# A nanobody against bacterial rubrerythrin, residue by residue

The target is rubrerythrin from bacteria, and the binder is a nanobody; each chain is numbered sequentially from its first residue as shown.

Target sequence: MSKLGGSKTEGNLKAAFAGESQANRRYLYFAQKADVEGYNDVATVFRSTAEGETGHAHGHLEFLEAVGDPATGLKIGGTSDNLKAAIAGETHEYTDMYPGMARTAREEGFDEIAEWFETLAKAEKSHAGRFQKALDTL

Starting nanobody: QVQLVETGGGLVQPGGSLKLSCAASGSTSSIRAMGWYRQAPGKQRELVATMNKYGDIISEDSVKGRFTISRDNAKNTVYLQMNSLKPEDTAVYYCNALSKGKGIEFYWGQGTQVTVSS

Predicted starting complex, target first:
């Protein structure tokens, strides 16, 4: 029996999931610009294509449930497990990732970007709290 | 697996000080952040202060200026210096470690009681 965990296919599923998810957000961002510039038909194309990227991303994630959340490595699938994975991801972001990114940005002279990362750390702490409250009431 | 042992809790009068210590042992090479959470009776556990491996600190506004987090990397130990203690600081204080190897893992100590009583 083939084991997905530890395989190259697992790695490819994670990379594809990240790529499809990124494309989705890029296309939604492009659609906003197209609307502002008056290219509403182009904006529609970007949004409909982004819907396809969502379907692709969810398809990859369905396979990954067998090995764990691509972002955290934690079990996912059921709502309780998904909340725990979300809390873990948000907690890493606000205690480690964004504070570290902000420090690097300041060292490099990008103070406005550092402040952006610090603001996001606060948002992620709020998200972790909201997910924890949801988990506690499940 | 990471094990965390807290020490330093106890009973103190308002305005007093305590220093908590948390030593990590086991598979500590993947630890990315360590810190302190607290839980008062009937309340949710809340962040007090955390420090990532590069020394970046996040702390709650309610403890800023009174509590200082520090570490000794050689001993895999994080400290919480608590000054100007108030009865509202009464809680069980839990050490926490965030580890990131293949995935994210959280480790918790068993907690140490801090009681600030007038």
């Amino acid at each position: 029996m083939s084991k997905l965990g530890g395989s190259k296919t697992e790695g490819n599923l994670k990379a594809a999931f990240a790529g499809e998810s990124q494309a989705n957000r890029r296309y939604l961002y492009f659609a906003q610009k197209a609307d502002v510039e008056g290219y509403n038909d182009v904006a529609t194309v970007f949004r409909s294509t982004a819907e396809g990227e969502t379907g692709h991303a969810h398809g990859h994630l369905e396979f990954l449930e067998a090995v764990g959340d691509p972002a955290t490595g934690l079990k996912i699938g059921g709502t309780s497990d998904n909340l725990k994975a979300a809390i873990a991801g948000e907690t890493h972001e606000y205690t480690d990732m964004y504070p570290g990114m902000a420090r690097t940005a300041r060292e490099e002279g990008f103070d406005e970007i550092a402040e952006w990362f610090e603001t996001l750390a606060k948002a992620e702490k709020s998200h972790a709290g909201r997910f924890q409250k949801a988990l506690d009431t499940l | 697996q990471v094990q965390l042992v807290e020490t330093g809790g106890g009973l103190v009068q308002p305005g007093g000080s305590l220093k908590l210590s948390c030593a990590a042992s086991g598979s500590t090479s993947s630890i990315r952040a360590m810190g302190w959470y607290r839980q008062a009776p009937g309340k949710q556990r809340e962040l007090v202060a955390t420090m990532n491996k590069y020394g970046d600190i996040i702390s709650e506004d309610s403890v800023k200026g009174r509590f200082t987090i520090s570490r000794d990397n050689a001993k895999n130990t994080v400290y919480l210096q608590m000054n100007s203690l108030k009865p509202e600081d009464t809680a069980v204080y839990y050490c926490n470690a965030l580890s990131k190897g293949k995935g994210i893992e959280f480790y918790w100590g068993q907690g140490t009681q801090v009681t600030v009583s007038s």

Both the structures and the changes in binding described here were computed with a structure prediction model, and nothing was measured in the lab.

## CDR1 at D96, CDR3 at A88 and T91

Trial 1 made the edit R32→N in CDR1 of the starting design, which served as the first baseline. The binder's R32 packed against the target's D96 and formed a salt bridge with it. The edit was predicted to leave binding about where it was, so the baseline kept R32. In the model, N32 replaced the salt bridge with a hydrogen bond to D96, while the binder's Q44 lost its hydrogen bond to the target's D136. An uncharged polar side chain can still pair with an acid, which may be why so little changed.

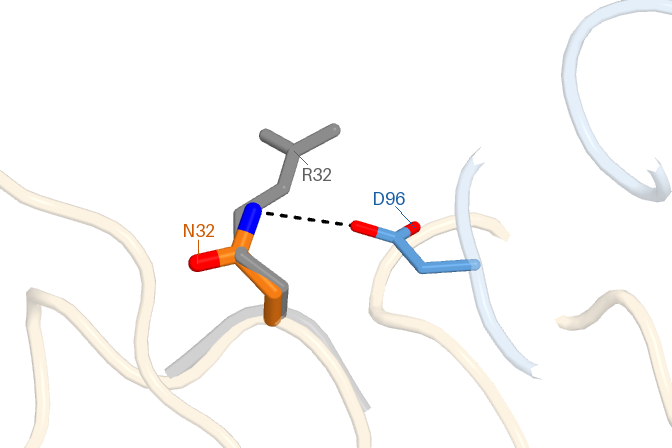
Close-up of R32→N at the target's D96, with the old side chain in gray, the new one in orange and the target in blue. Only one of the repeated predictions is pictured each time, with dashes for its possible hydrogen bonds; the discussion ignores those that don't recur across predictions.

Trial 2 turned to CDR3 with F106→L. The binder's F106 packed on two target helix residues, A88 and T91. Here the model predicted a boost in binding, and L106 was carried forward into a new baseline. L106 kept its packing on T91 but gave up A88, and the Q44 hydrogen bond to D136 was lost as well. The contacts therefore don't explain the gain; perhaps the smaller, non-aromatic side chain simply fits this spot with less strain.

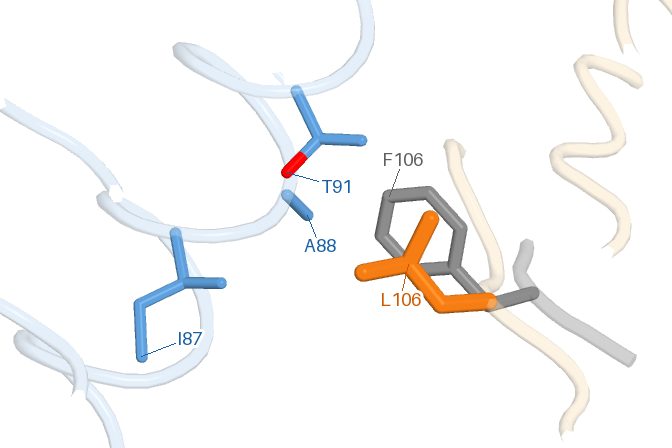
Close-up of F106→L beside the target's I87, A88 and T91.

## CDR2 around P99 and R103

Trial 3 made the edit I58→P, near the end of CDR2. In the baseline, the binder's I58 made only light contact with the target's Y94 and A121. The edit was predicted to diminish binding, and I58 stayed. P58 did pack on the target's P99, and two binder leucines gained contacts, L47 with Y94 and L106 with A88. Since these changes look favorable, the cost must lie elsewhere, possibly in the limits that proline places on the backbone.

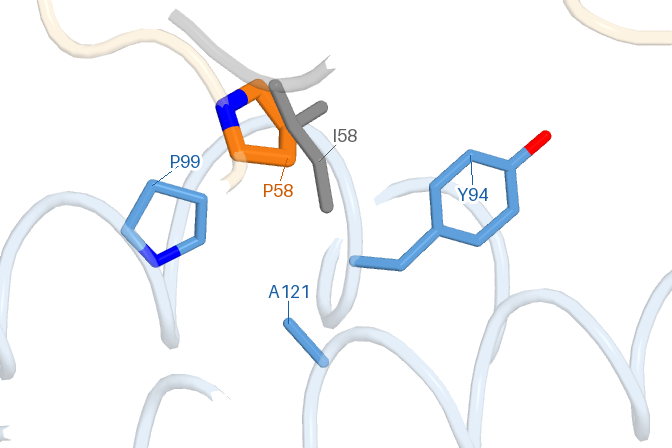
Close-up of I58→P near the target's Y94, P99 and A121.

In trial 4 the edit was Y54→V, also in CDR2. The binder's Y54 packed on the target's R103. Predicted binding barely moved, and the baseline was unchanged. V54 still packed on R103, and its backbone now formed a hydrogen bond to that residue. The binder's L106 also picked up A88, while N52 lost its hydrogen bond to the backbone of D96. Neither tyrosine nor valine offers R103 an opposite charge, which may be why the model hardly separated them.

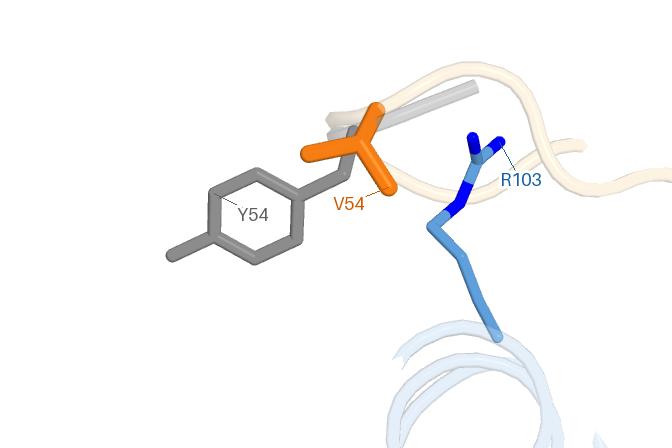
Close-up of Y54→V at the target's R103.

Trial 5 tested D56→W. The binder's D56 packed on the target's P99 and R103 and held R103 in a salt bridge. This edit was predicted to diminish binding severely, and D56 was retained. W56 packed on P99 and on the target's E118, but the salt bridge was gone. The binder's N52 also lost its hydrogen bond and its packing at D96, though L106 gained A88. The likeliest reason is the lost charge pairing: tryptophan is large and can pack, but it cannot answer the positive charge of R103.

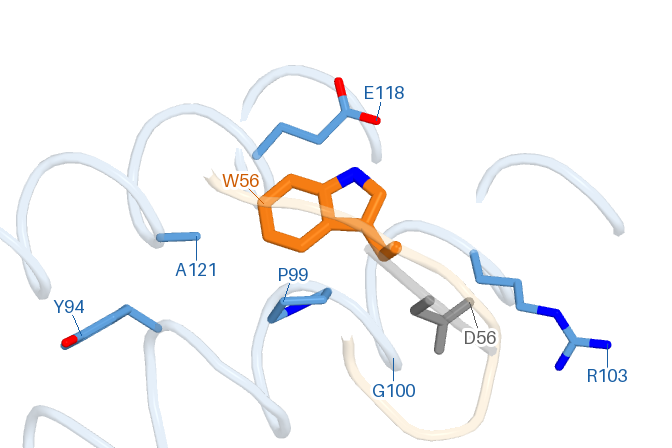
Close-up of D56→W among the target's Y94, P99, G100, R103, E118 and A121.

## CDR1 and CDR2 along D96, T95 and R103

Trial 6 went back to CDR1 with R32→Y, again at the salt bridge between the binder's R32 and the target's D96. Once more the model saw no clear change, and R32 remained in the baseline. Y32 kept the packing on D96 without the salt bridge. Meanwhile the binder's K100, in CDR3, formed its own salt bridge with D96 and a hydrogen bond to the target's H92. As with asparagine, losing the positive charge at position 32 seemed to cost little.

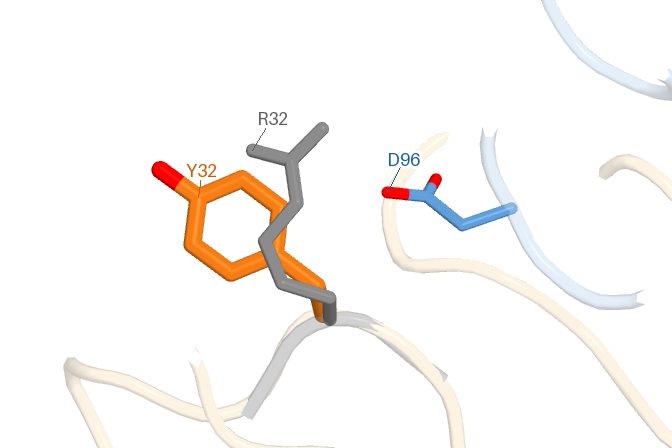
Close-up of R32→Y at the target's D96.

Trial 7 made the edit D56→Y, once more at the residue that packed on P99 and R103 and formed the salt bridge with R103. Binding was predicted to diminish, and the edit was dropped. Y56 packed on P99 only. Around it, N52 exchanged its contacts with D96 for a hydrogen bond to the backbone of T95, I58 packed on Y94, and L106 packed on A88. These new contacts did not make up the difference, which again suggests that R103 needs an acid opposite it.

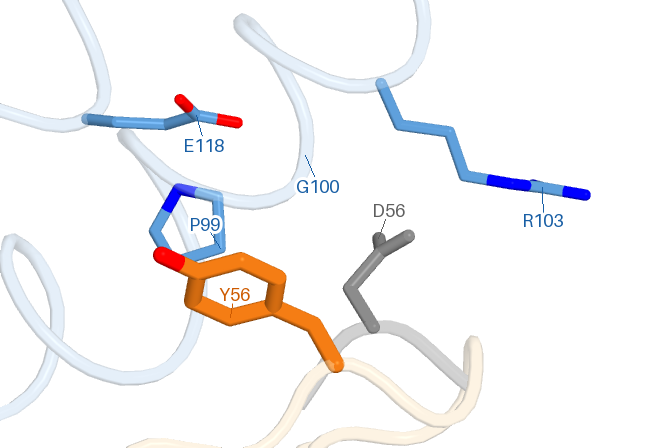
Close-up of D56→Y near the target's P99, G100, R103 and E118.

Trial 8 introduced A33→V in CDR1. The binder's A33 only grazed the target's T95. The edit was predicted to boost binding, and V33 joined L106 in the new baseline. V33 packed on both T95 and D96, and L106 gained contact with A88, although N52 lost its hydrogen bond to the backbone of D96. The larger nonpolar side chain probably helped by covering surface that alanine was too short to reach.

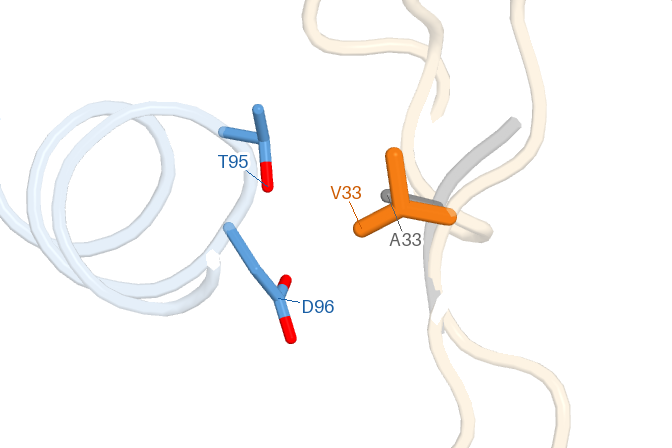
Close-up of A33→V against the target's T95 and D96.

Trial 9 made the edit N52→P in CDR2. In the baseline, the binder's N52 packed on D96 and formed a hydrogen bond to it. The predicted loss of binding was large, and N52 stayed in place. The model could not settle on a trustworthy placement for this variant, so its contacts cannot be read. One plausible reason is that proline has no polar side-chain group with which to replace asparagine's hydrogen bond.

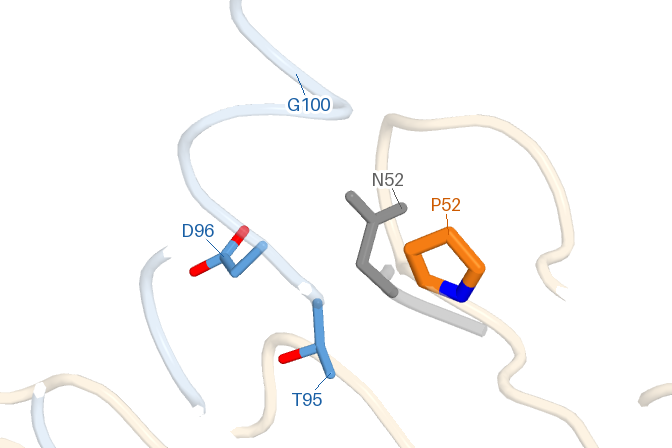
Close-up of N52→P near the target's T95, D96 and G100.

## Charge at R103 and D96

Trial 10 returned to position 54 with Y54→D, where the binder's tyrosine packed on the target's R103. This edit was predicted to boost binding, and D54 entered the baseline. D54 formed a salt bridge with R103, and the binder's K100 gained a hydrogen bond to H92. Valine at this position had made no clear difference, so the negative charge, rather than the removal of tyrosine, is the likelier source of the gain.

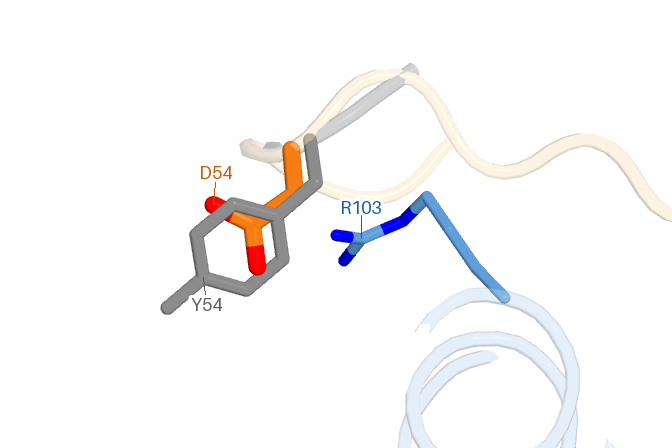
Close-up of Y54→D at the target's R103.

Trial 11 repeated D56→Y, now with D54 alongside. The binder's D56 still packed on P99 and R103 and still formed its salt bridge with R103. Predicted binding fell sharply, and D56 was kept. Y56 packed on P99 alone, and K100 lost its hydrogen bond to H92. Having an acid at position 54 evidently did not make the one at 56 expendable in the model; both negative charges seem to matter beside R103.

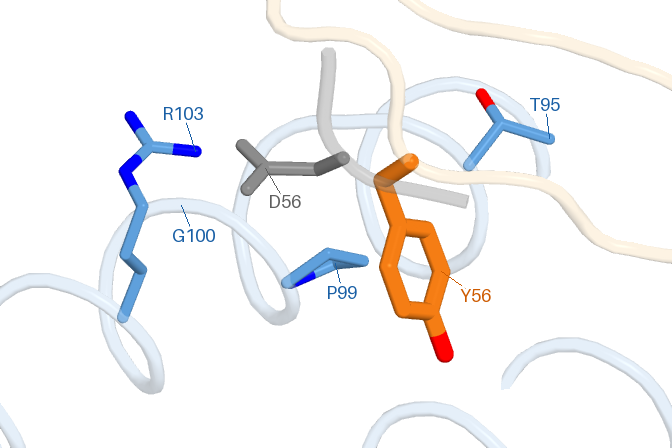
Close-up of D56→Y near the target's T95, P99, G100 and R103.

Trial 12 tried R32→H, at the same CDR1 arginine paired with the target's D96. The model again called binding roughly level, so R32 stayed. H32 made only slight contact with D96, while the binder's K100 formed a salt bridge with that residue. Three different replacements had now left predicted binding about the same, which suggests that the salt bridge made by R32 adds little of its own.

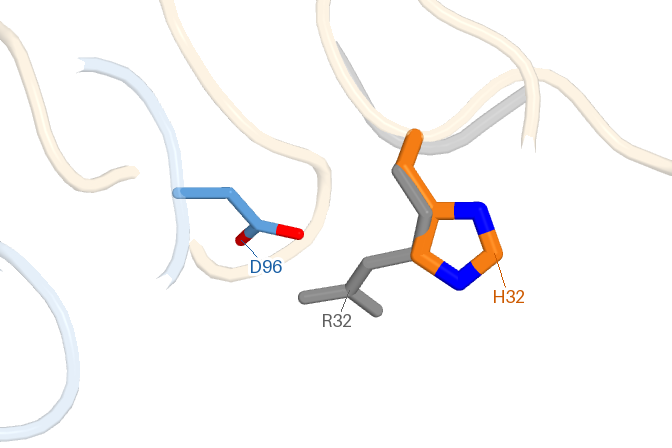
Close-up of R32→H at the target's D96.

## CDR3 beside the loop at G73

Trial 13 made the edit G103→T. The binder's G103 lay close to the target's T72 and G73 but made little contact with either. Binding was predicted to improve, and T103 became part of the baseline. T103 packed on G73, at the price of the K100 hydrogen bond to H92. Glycine has no side chain to offer, so the added contact with the loop is a reasonable explanation.

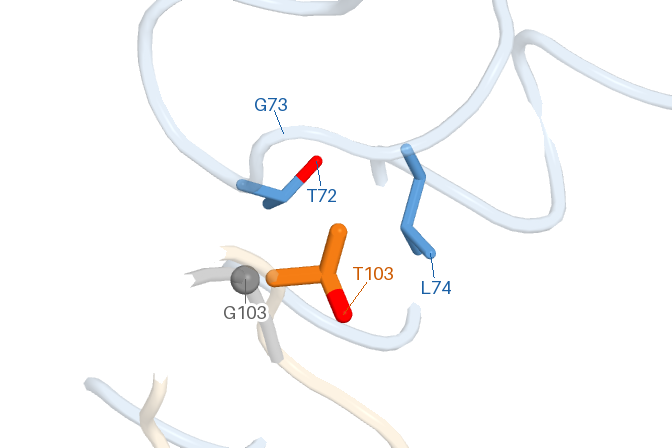
Close-up of G103→T beside the target's T72, G73 and L74.

## CDR2 on T95 and D96, with CDR3 at T91

Trial 14 put a larger side chain at position 52 with N52→Y. The binder's N52 packed on D96 and was hydrogen-bonded to it. The model predicted a severe drop in binding, and the edit was rejected. Y52 in fact kept both the packing and the hydrogen bond, and L106 gained A88. The losses were next door, where T50 no longer packed on T95 and D56 no longer packed on P99. The bulk of tyrosine may have disturbed these neighbors.

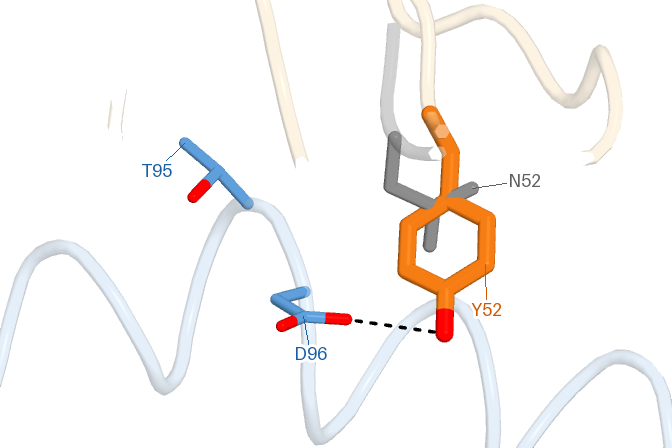
Close-up of N52→Y near the target's T95 and D96.

Trial 15 made the edit L106→F, restoring the starting residue in the improved background. The binder's L106 packed on the target's T91. Predicted binding diminished, and leucine was kept. F106 packed on both A88 and T91, and L47 gained Y94. Against that, Y37 lost its hydrogen bond to Y94, L47 its packing on K125, and T50 its packing on T95. As in trial 2, the smaller residue was preferred despite touching less, perhaps because the larger aromatic ring crowds its surroundings.

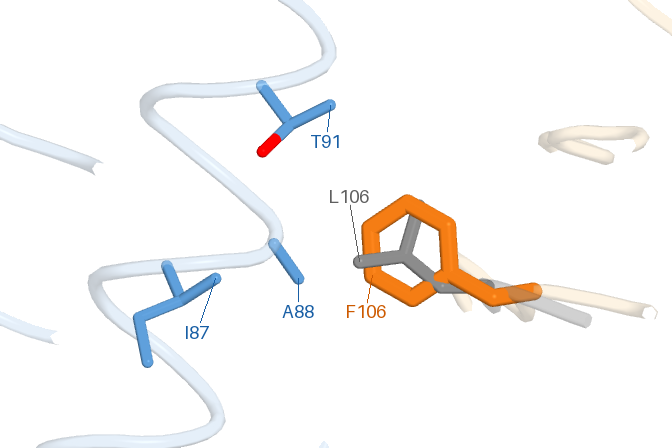
Close-up of L106→F beside the target's I87, A88 and T91.

Trial 16 moved to T50→I in CDR2, where the binder's T50 packed on the target's T95. The edit was predicted to diminish binding, and T50 remained. I50 packed on T95 just as threonine had, and no other contact changed, so the contacts leave the loss unexplained. Isoleucine's greater size is one possible cause.

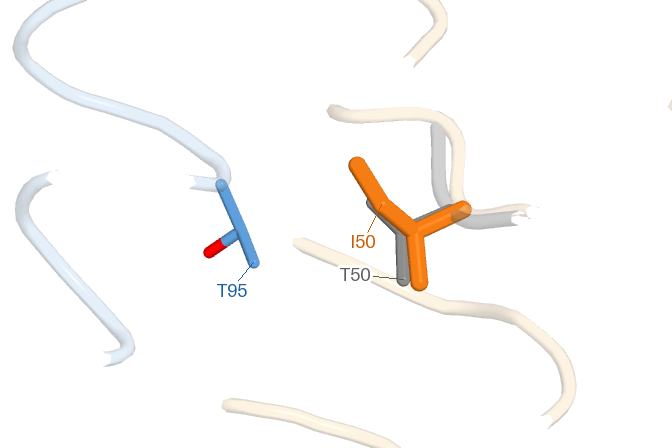
Close-up of T50→I at the target's T95.

Trial 17 placed a polar aromatic residue at the same position with T50→H, again where T50 packed on T95. This too was predicted to weaken binding, and the baseline did not change. H50 still packed on T95, with nothing else altered, so the contacts are silent here as well. Histidine and isoleucine differ in polarity, but both are larger than threonine, so a limit on size would fit both results.

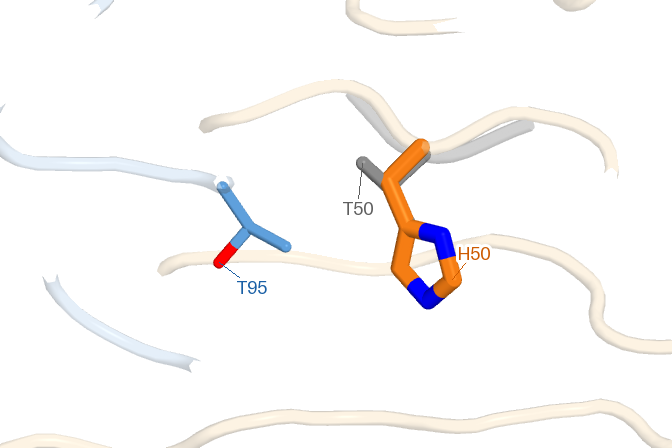
Close-up of T50→H at the target's T95.

Trial 18 made the edit N52→D, at the asparagine that packed on D96 and formed a hydrogen bond to it. Predicted binding diminished, and N52 was kept. D52 still packed on D96, and L106 gained A88, but the hydrogen bond was gone and two negative charges now sat close together. Repulsion between them is the likely reason.

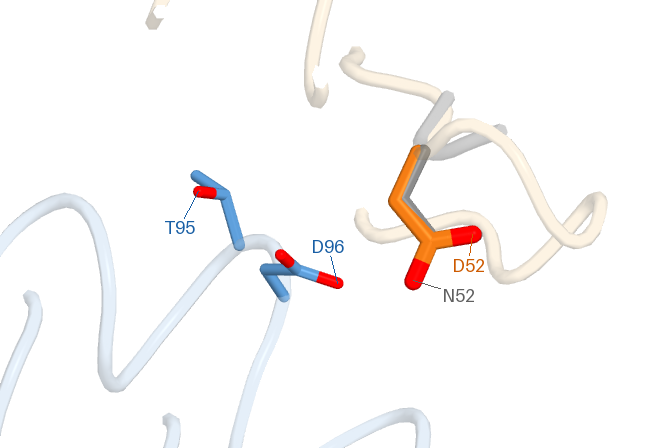
Close-up of N52→D near the target's T95 and D96.

## The final interface

The best design was the baseline set in trial 13, which carries F106→L, A33→V, Y54→D and G103→T. Its predicted binding was far better than that of the starting nanobody, and the model was confident in the interface.

Final nanobody: QVQLVETGGGLVQPGGSLKLSCAASGSTSSIRVMGWYRQAPGKQRELVATMNKDGDIISEDSVKGRFTISRDNAKNTVYLQMNSLKPEDTAVYYCNALSKGKTIELYWGQGTQVTVSS

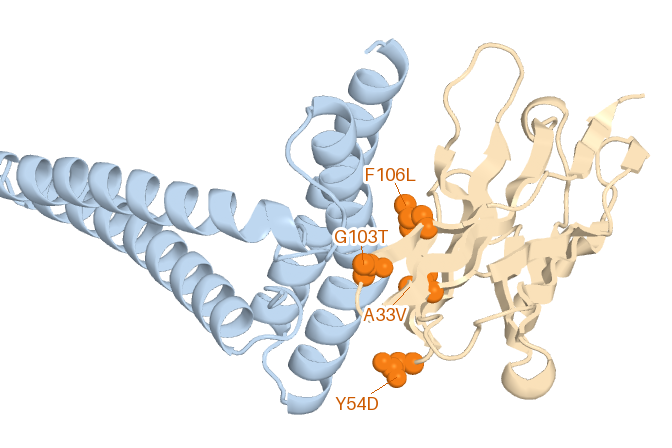
The whole final complex, with the target in pale blue, the nanobody in pale orange and the side chains that differ from the start as orange spheres.

## What this target wants from a binder

The predictions favor negative charge facing the target's R103. An acid at position 56 was the clearest need, since neither tyrosine nor tryptophan could stand in for it, and a second acid at 54 helped where valine did not.

At the target's D96, they favor a neutral side chain that can form a hydrogen bond, with asparagine at position 52 the best residue tried. Aspartate there puts like charges together, tyrosine appears to disturb its neighbors, and proline did worst of all in the sense that no reliable placement emerged. Position 32 is more forgiving: arginine, asparagine, tyrosine and histidine were all predicted to perform about equally.

Around T95 and T91, the predictions favor side chains of modest size. Valine at 33 gained useful packing, threonine at 50 outperformed both larger replacements, and leucine at 106 was preferred over phenylalanine in two backgrounds, though the contacts do not fully say why. At position 103, threonine's small side chain was favored over glycine beside the G73 loop. Proline at 58 is best avoided.

Other binder residues complete the modelled interface but were never varied: L98 on T91 and H92, K100 on H92, I104 on T72, A88 and H92, and E60 in a salt bridge with K125. Keeping them is sensible, but their individual worth remains untested even in the model.